# Side-chain changes in an antibody Fv against ecarpholin S

The target was ecarpholin S, a basic phospholipase A2 homolog from Echis carinatus.

Target sequence: SVVELGKMIIQETGKSPFPSYTSYGCFCGGGERGPPLDATDRCCLAHSCCYDTLPDCSPKTDRYKYKRENGEIICENSTSCKKRICECDKAVAVCLRKNLNTYNKKYTYYPNFWCKGDIEKC

Starting Fv: VH: QVQLVQSGAEVKKPGSSVKVSCKASGGSFDDSLISWVRQAPGQGLEYLGWIFIEYGYAKYNEKFKGRVTITADKSTSTAYMELSSLRSEDTAVYYCARQGLEDDVSGKAGYYWGQGTMVTVSS VL: DVVMTQSPLSLPVTLGQPASISCRSSQSLDGKLAGSILYWFQQRPGQSPRRLIYKVPDFQSGVPDRFSGSGSGTDFTLKISRVEAEDVGVYYCMQLLHFPMTFGQGTKLEIK

Backbone model:
Amino acid sequence: SVVELGKMIIQETGKSPFPSYTSYGCFCGGGERGPPLDATDRCCLAHSCCYDTLPDCSPKTDRYKYKRENGEIICENSTSCKKRICECDKAVAVCLRKNLNTYNKKYTYYPNFWCKGDIEKC
Amino acid sequence: QVQLVQSGAEVKKPGSSVKVSCKASGGSFDDSLISWVRQAPGQGLEYLGWIFIEYGYAKYNEKFKGRVTITADKSTSTAYMELSSLRSEDTAVYYCARQGLEDDVSGKAGYYWGQGTMVTVSS
Amino acid sequence: DVVMTQSPLSLPVTLGQPASISCRSSQSLDGKLAGSILYWFQQRPGQSPRRLIYKVPDFQSGVPDRFSGSGSGTDFTLKISRVEAEDVGVYYCMQLLHFPMTFGQGTKLEIK
């Protein structure tokens, strides 16, 4: 769920998802039109695409469990949905951490209507 | 330490306009989202809109669209709210508030209020 | 607009006793990458809204640990384990996910 995702992002990046990511760029705030502004924005697009592979799951609300081994997130879930949601969330948390060096404060509250490309396809 | 200092109280006639200033100090102004909120006497809080300083982009509560204008001047670290076609029901304390990014470690981002500006609209 | 509904609107409390304030939203406040995007504010008599009480579960620096927050989605609670004289004021919940940002009606906490 968004609860586990928010905790992963804090643990990986040291940043709270709100306000640092929830309105960032074209895709971190739920927009559909590109192009993505930078690597951080591409992480968010990829996460949306990851959730799109799970049409029969409820990623925002379905709670899952995970643990850490030597800092690595390990998704230990008994159901297919919980495991697949956890993997999508792990991927974005790791992606956001990898791209912290190019995080741009100018994009924190980027207005969605400035995102004038086509609806991005996965 | 973020501080927001607003302009002084104003008394206005119906149909006129008022422009309230909000001078920020501490933290980075350009990365800020400055909000405007009002409180009529004895009433709760009502949101007017915000401006993201970096782009000068403002967004307005539809209830006030056409009457409210929110601007900023980066060189003086000051945001402004102008409300036109004033009515008696616009009598309120007007606040600016700032969402900052400086405290985003561990999810503890700050949110800071100005002292308020009383605007009284009377004949 | 997202409607924020607080309960109770008036809350007289004996010093040292617990207090609980409910806030309900007409829409989910869960963000895309974050849990619920909701703040609690305290406004003392005759002052601006100050002492930002952060979104659940986090509090702004300087908030006493007798305050706790809980909830998600549409239902949220602010609790004070032992009310002190300095806690008198009006408490507002505010949602920051859906524009325009909206506030609850306020809960006036008084010592009886």

All structures and binding effects described here were inferred by computation, not observed in experiments.

## The target's aromatic residues and glycine-rich loop

The first variant carried L:M101R in CDR-L3, and predicted binding was stronger. (H: and L: mark the heavy and light chains, target residues have no prefix, and each chain is numbered sequentially.) Methionine had made no lasting target contact, whereas arginine just reached F18 and Y109. Elsewhere, H:D31 gained a salt bridge with K105 and H:Q99 a hydrogen bond to Y109, so the benefit may have been largely indirect. This variant became the template.

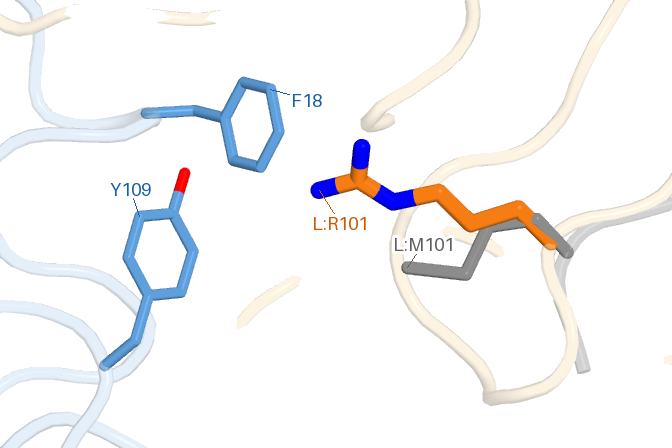
L:M101R is shown with the old side chain in gray, the new one in orange, and target residues F18 and Y109 in blue. Dashes in these pictures mark polar contacts in a single prediction; the text goes by what most predictions agree on, which may be fewer bonds.

L:K32Y, in CDR-L1, was predicted to be neutral, and the template was kept. Lysine had rested against G29 and hydrogen-bonded to S48 and the backbone of F27 and C44. Tyrosine gave up those bonds and lay against C28 and G29. Its ring contacts, together with a new salt bridge between H:D103 and K15, may have offset the loss.

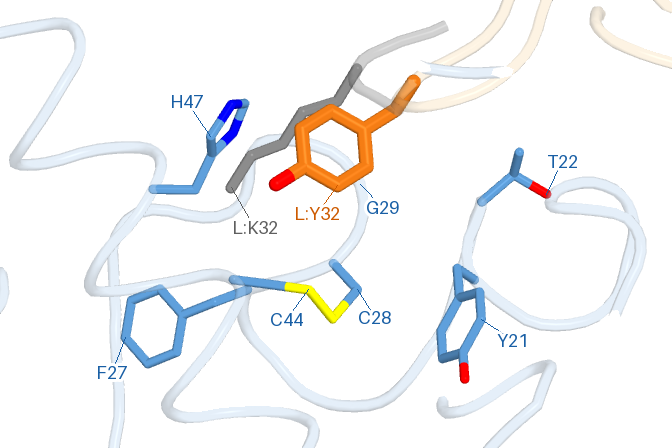
L:K32Y is shown with target residues including F27, C28, G29 and C44.

With H:L33V in CDR-H1, predicted binding was probably weaker, so leucine stayed. Both side chains touched Y109, but the variant lacked the hydrogen bonds from H:Q99 to Y109 and from H:Y55 to the K106 backbone. The shorter valine may have altered how the heavy chain sat against this helical stretch.

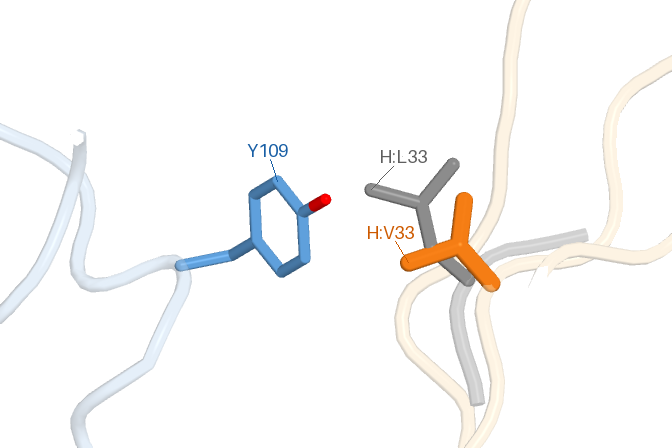
H:L33V is shown beside target residue Y109.

The CDR-L1 change L:I37M was predicted to be severely damaging and was dropped. Methionine kept isoleucine's contact with F18 and also reached T22. However, H:Q99 lost its hold on F18 and Y109, and H:L101 left P19. A rigid, branched side chain may support this arrangement better than a flexible one, even when the flexible one touches more of the target.

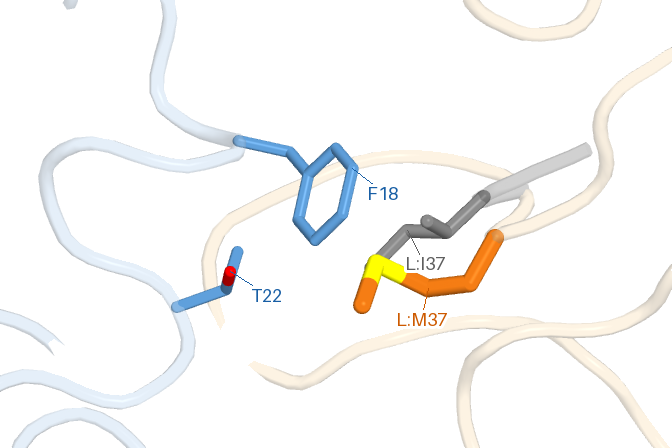
L:I37M appears with target residues F18 and T22.

## The CDR-L1 and CDR-H2 contact patches

Predicted binding was far weaker with L:K32M, and the template retained lysine. Methionine still met G29 but could not replace the hydrogen bonds to F27, C44 and S48. Tyrosine had lost those bonds too, without a predicted penalty, so their loss alone was not the explanation. This site, lined with backbone polar groups, may accept a charged tip or a broad ring bearing a hydroxyl, and methionine offers neither.

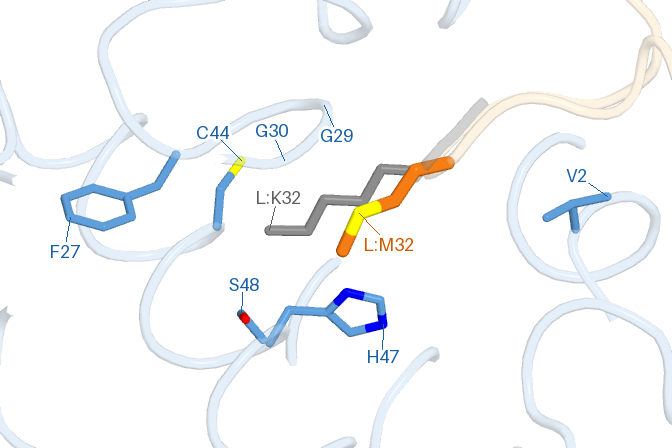
L:K32M is drawn with target residues including F27, G29, C44 and S48.

At the neighboring position, L:L33E was predicted to be highly deleterious and was not kept. Leucine had nestled against I9 and C28. Glutamate stayed near C28 and hydrogen-bonded to the G29 backbone, but lost I9. Stripping water from a carboxylate in a largely nonpolar site likely cost more than the new bond returned.

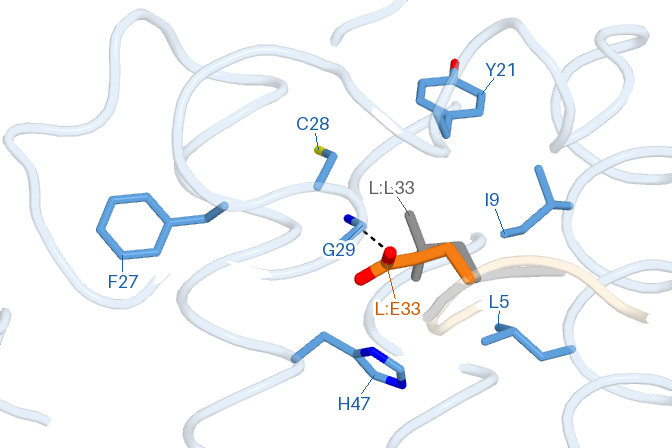
L:L33E is shown among target residues including I9, Y21, C28 and G29.

H:Y57K, in CDR-H2, was predicted to be harmful, leaving the template unchanged. Tyrosine had lain against P111 and F113, while lysine touched W114 instead. Nearby, H:Y55 lost its contact with Y110 and its hydrogen bond to the K106 backbone. A flat ring probably suited this patch of proline and aromatic residues better than a flexible, charged chain.

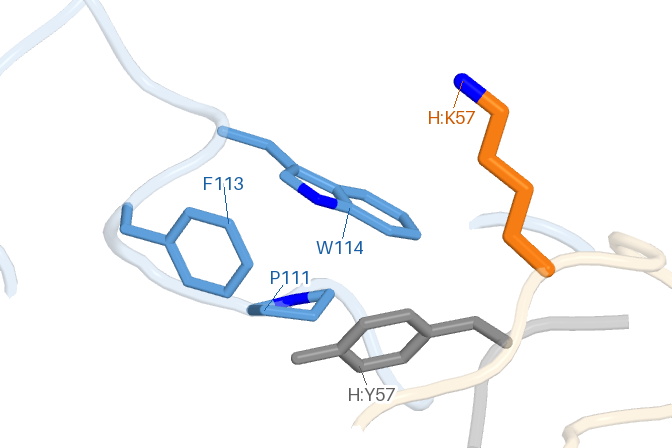
H:Y57K appears with target residues P111, F113 and W114.

The variant carrying L:L33V had much weaker predicted binding and was set aside. Valine lost leucine's contacts with I9 and C28, meeting P17 and T22 instead and forming a main-chain hydrogen bond with G6. L:K32 also came close to the like-charged K60. Being hydrophobic was apparently not enough here: leucine's reach may have been needed to seat the loop.

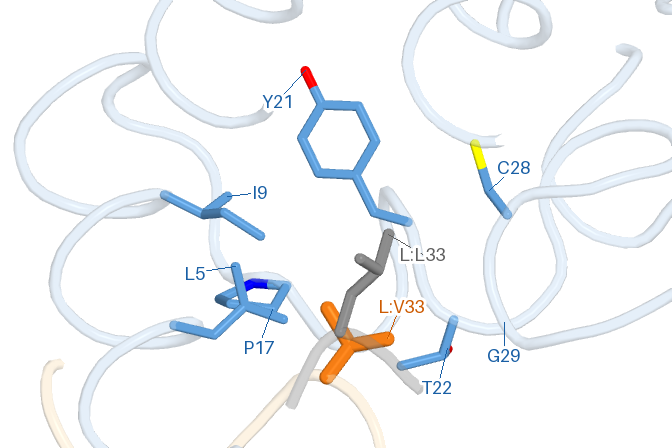
L:L33V is drawn with target residues including I9, P17, T22 and C28.

## The light-chain rim and the K105–Y109 stretch

L:F59Y, in CDR-L2, was predicted to be harmless but offered no advantage, so it was not adopted. Neither ring made a persistent contact with the target, which probably explains why the added hydroxyl mattered little. A hydrogen bond appeared between H:D103 and S20 without shifting the outcome.

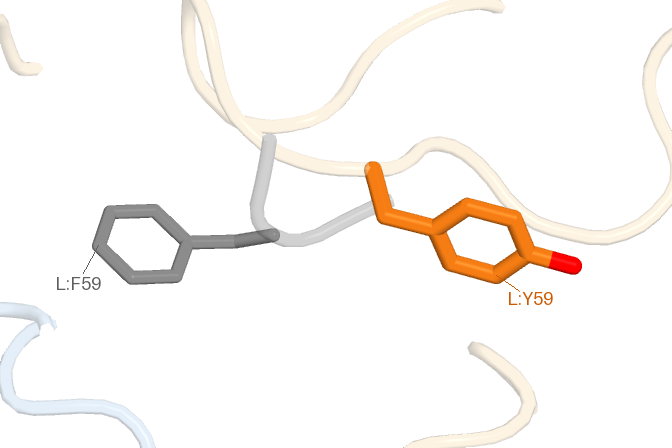
L:F59Y is shown with the old binder laid onto the new pose and no target residue close enough to draw.

In CDR-L1, L:G35L was predicted to be very harmful, and glycine remained. Glycine had only grazed V2, whereas leucine leaned against V3. Across the interface, the H:D31 salt bridge with K105 and the H:Q99 hydrogen bond to Y109 disappeared. The loop may have needed glycine's small size or backbone freedom, with added bulk shifting the whole Fv.

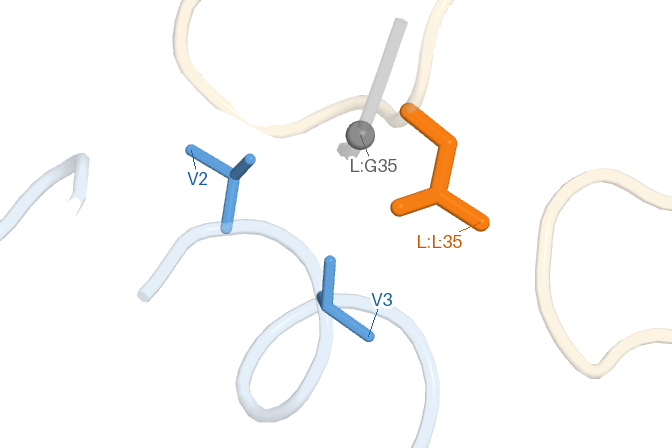
L:G35L is shown beside target residues V2 and V3.

The CDR-H2 change H:F52V was predicted to be beneficial, and it joined L:M101R in the template. Phenylalanine had pressed against K106 and Y109, while valine only brushed Y109. Meanwhile, H:W50 came against Y109, H:L101 formed a backbone hydrogen bond to T108, and H:E102 paired with K15, although CDR-H3 lost contacts with F18 and P19. Removing the large ring may have let its neighbors settle closer to the target.

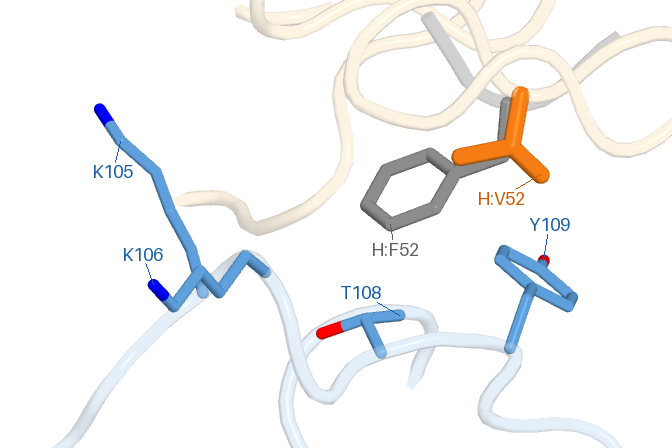
H:F52V appears with target residues K105, K106, T108 and Y109.

## The G14–P19 and F27–G30 loops

With L:K55Y in CDR-L2, predicted binding was slightly stronger, and the change was carried forward. Lysine had hydrogen-bonded to S16, but tyrosine had no regular partner on the target, so its own contacts did not explain the gain. H:G107 acquired a main-chain hydrogen bond with S16, and H:Q99 met F18 and P19, while some contacts with T108 and Y109 were lost. The small benefit may have come from this repositioning of CDR-H3.

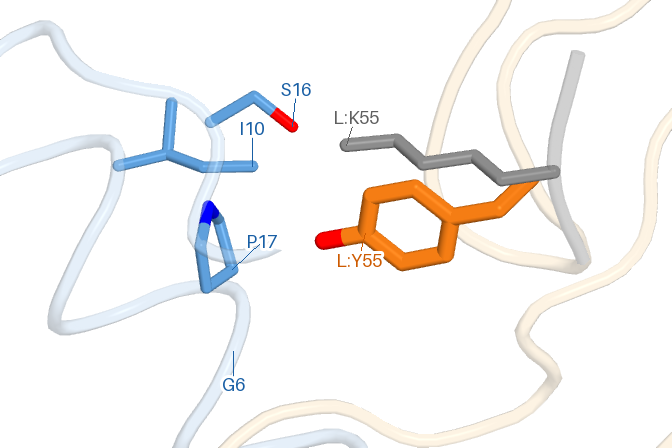
L:K55Y is drawn with target residues G6, I10, S16 and P17.

H:G107S, in CDR-H3, was predicted to be tolerated, with no gain, and the template kept glycine. Glycine's backbone had hydrogen-bonded to those of G14 and S16, whereas serine made no sustained contact. Hydrogen bonds from H:Q99 to Y109 and from H:L101 to T108 returned, as did the H:E102 salt bridge with K15. The loop seemed able to trade one set of interactions for another of similar value.

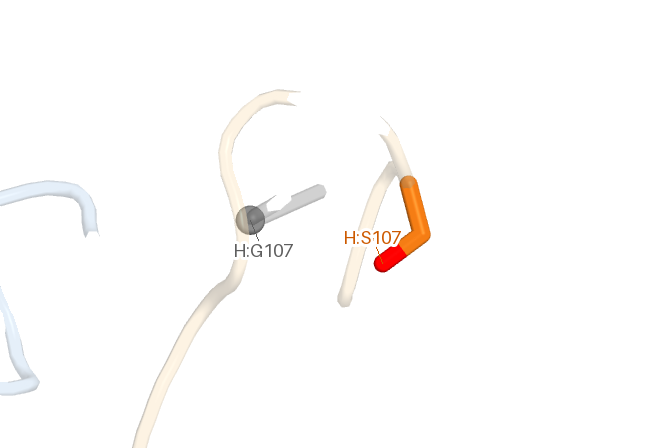
H:G107S is shown with the old binder superposed on the new pose and no target residue near enough to include.

On the updated template, L:K32Y was again predicted to be neutral and was not adopted. Like lysine, tyrosine lay along C28, G29 and G30 and hydrogen-bonded to S48 and the C44 backbone, although it lacked the bond to F27. Its hydroxyl appeared to cover much of lysine's role, suggesting that a positive charge was not essential.

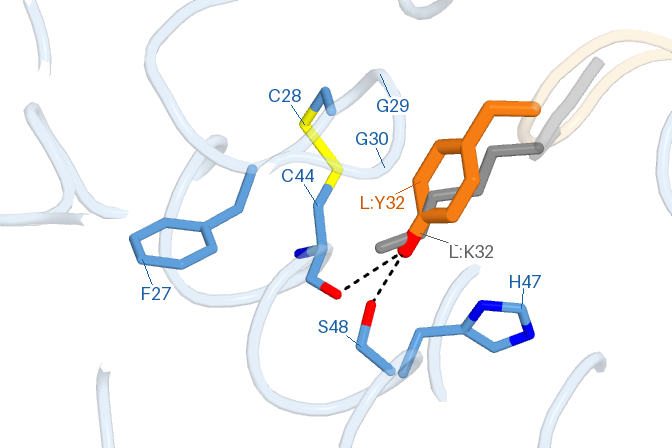
L:K32Y appears with target residues including F27, C28, G29, G30, C44 and S48.

## The whole interface

The best design combined L:M101R, H:F52V and L:K55Y, and its predicted binding was far stronger than that of the starting Fv. Its interface was modelled with confidence.

Final Fv: VH: QVQLVQSGAEVKKPGSSVKVSCKASGGSFDDSLISWVRQAPGQGLEYLGWIVIEYGYAKYNEKFKGRVTITADKSTSTAYMELSSLRSEDTAVYYCARQGLEDDVSGKAGYYWGQGTMVTVSS VL: DVVMTQSPLSLPVTLGQPASISCRSSQSLDGKLAGSILYWFQQRPGQSPRRLIYYVPDFQSGVPDRFSGSGSGTDFTLKISRVEAEDVGVYYCMQLLHFPRTFGQGTKLEIK

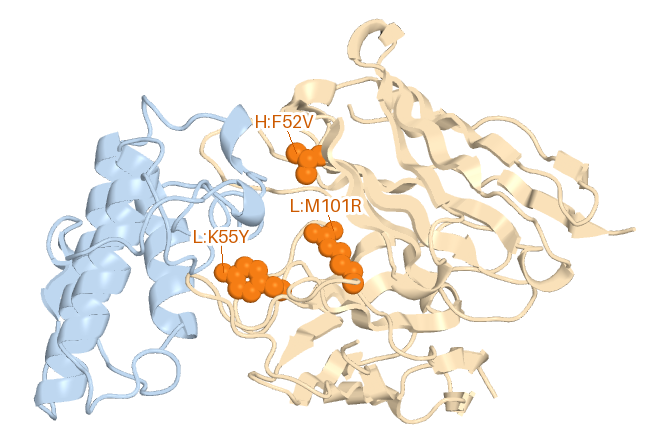
The final complex is shown with the target in pale blue, the binder in pale orange, and side chains that differ from the start as orange spheres.

Against this target, the predictions favored a closely fitted CDR-L1. That meant lysine or tyrosine at L:32 beside the glycine-rich loop and S48, leucine at L:33 against I9, Y21 and C28, and glycine at L:35. Isoleucine at L:37 met F18, as did the unvaried L:Y39 and L:L96. On the heavy chain, they favored an aromatic ring at H:57 against P111, next to the unvaried H:Y55, with the compact valine at H:52 and probably leucine at H:33 facing Y109. Arginine at L:101 and, slightly, tyrosine at L:55 were predicted to be helpful despite little or no direct contact.

The predictions argued against methionine at L:32 or L:37, an acidic or shorter residue at L:33, bulk at L:35, and lysine at H:57. Several of these changes created a new local contact while predicted binding weakened, so a side chain is best judged by its effect on the whole interface.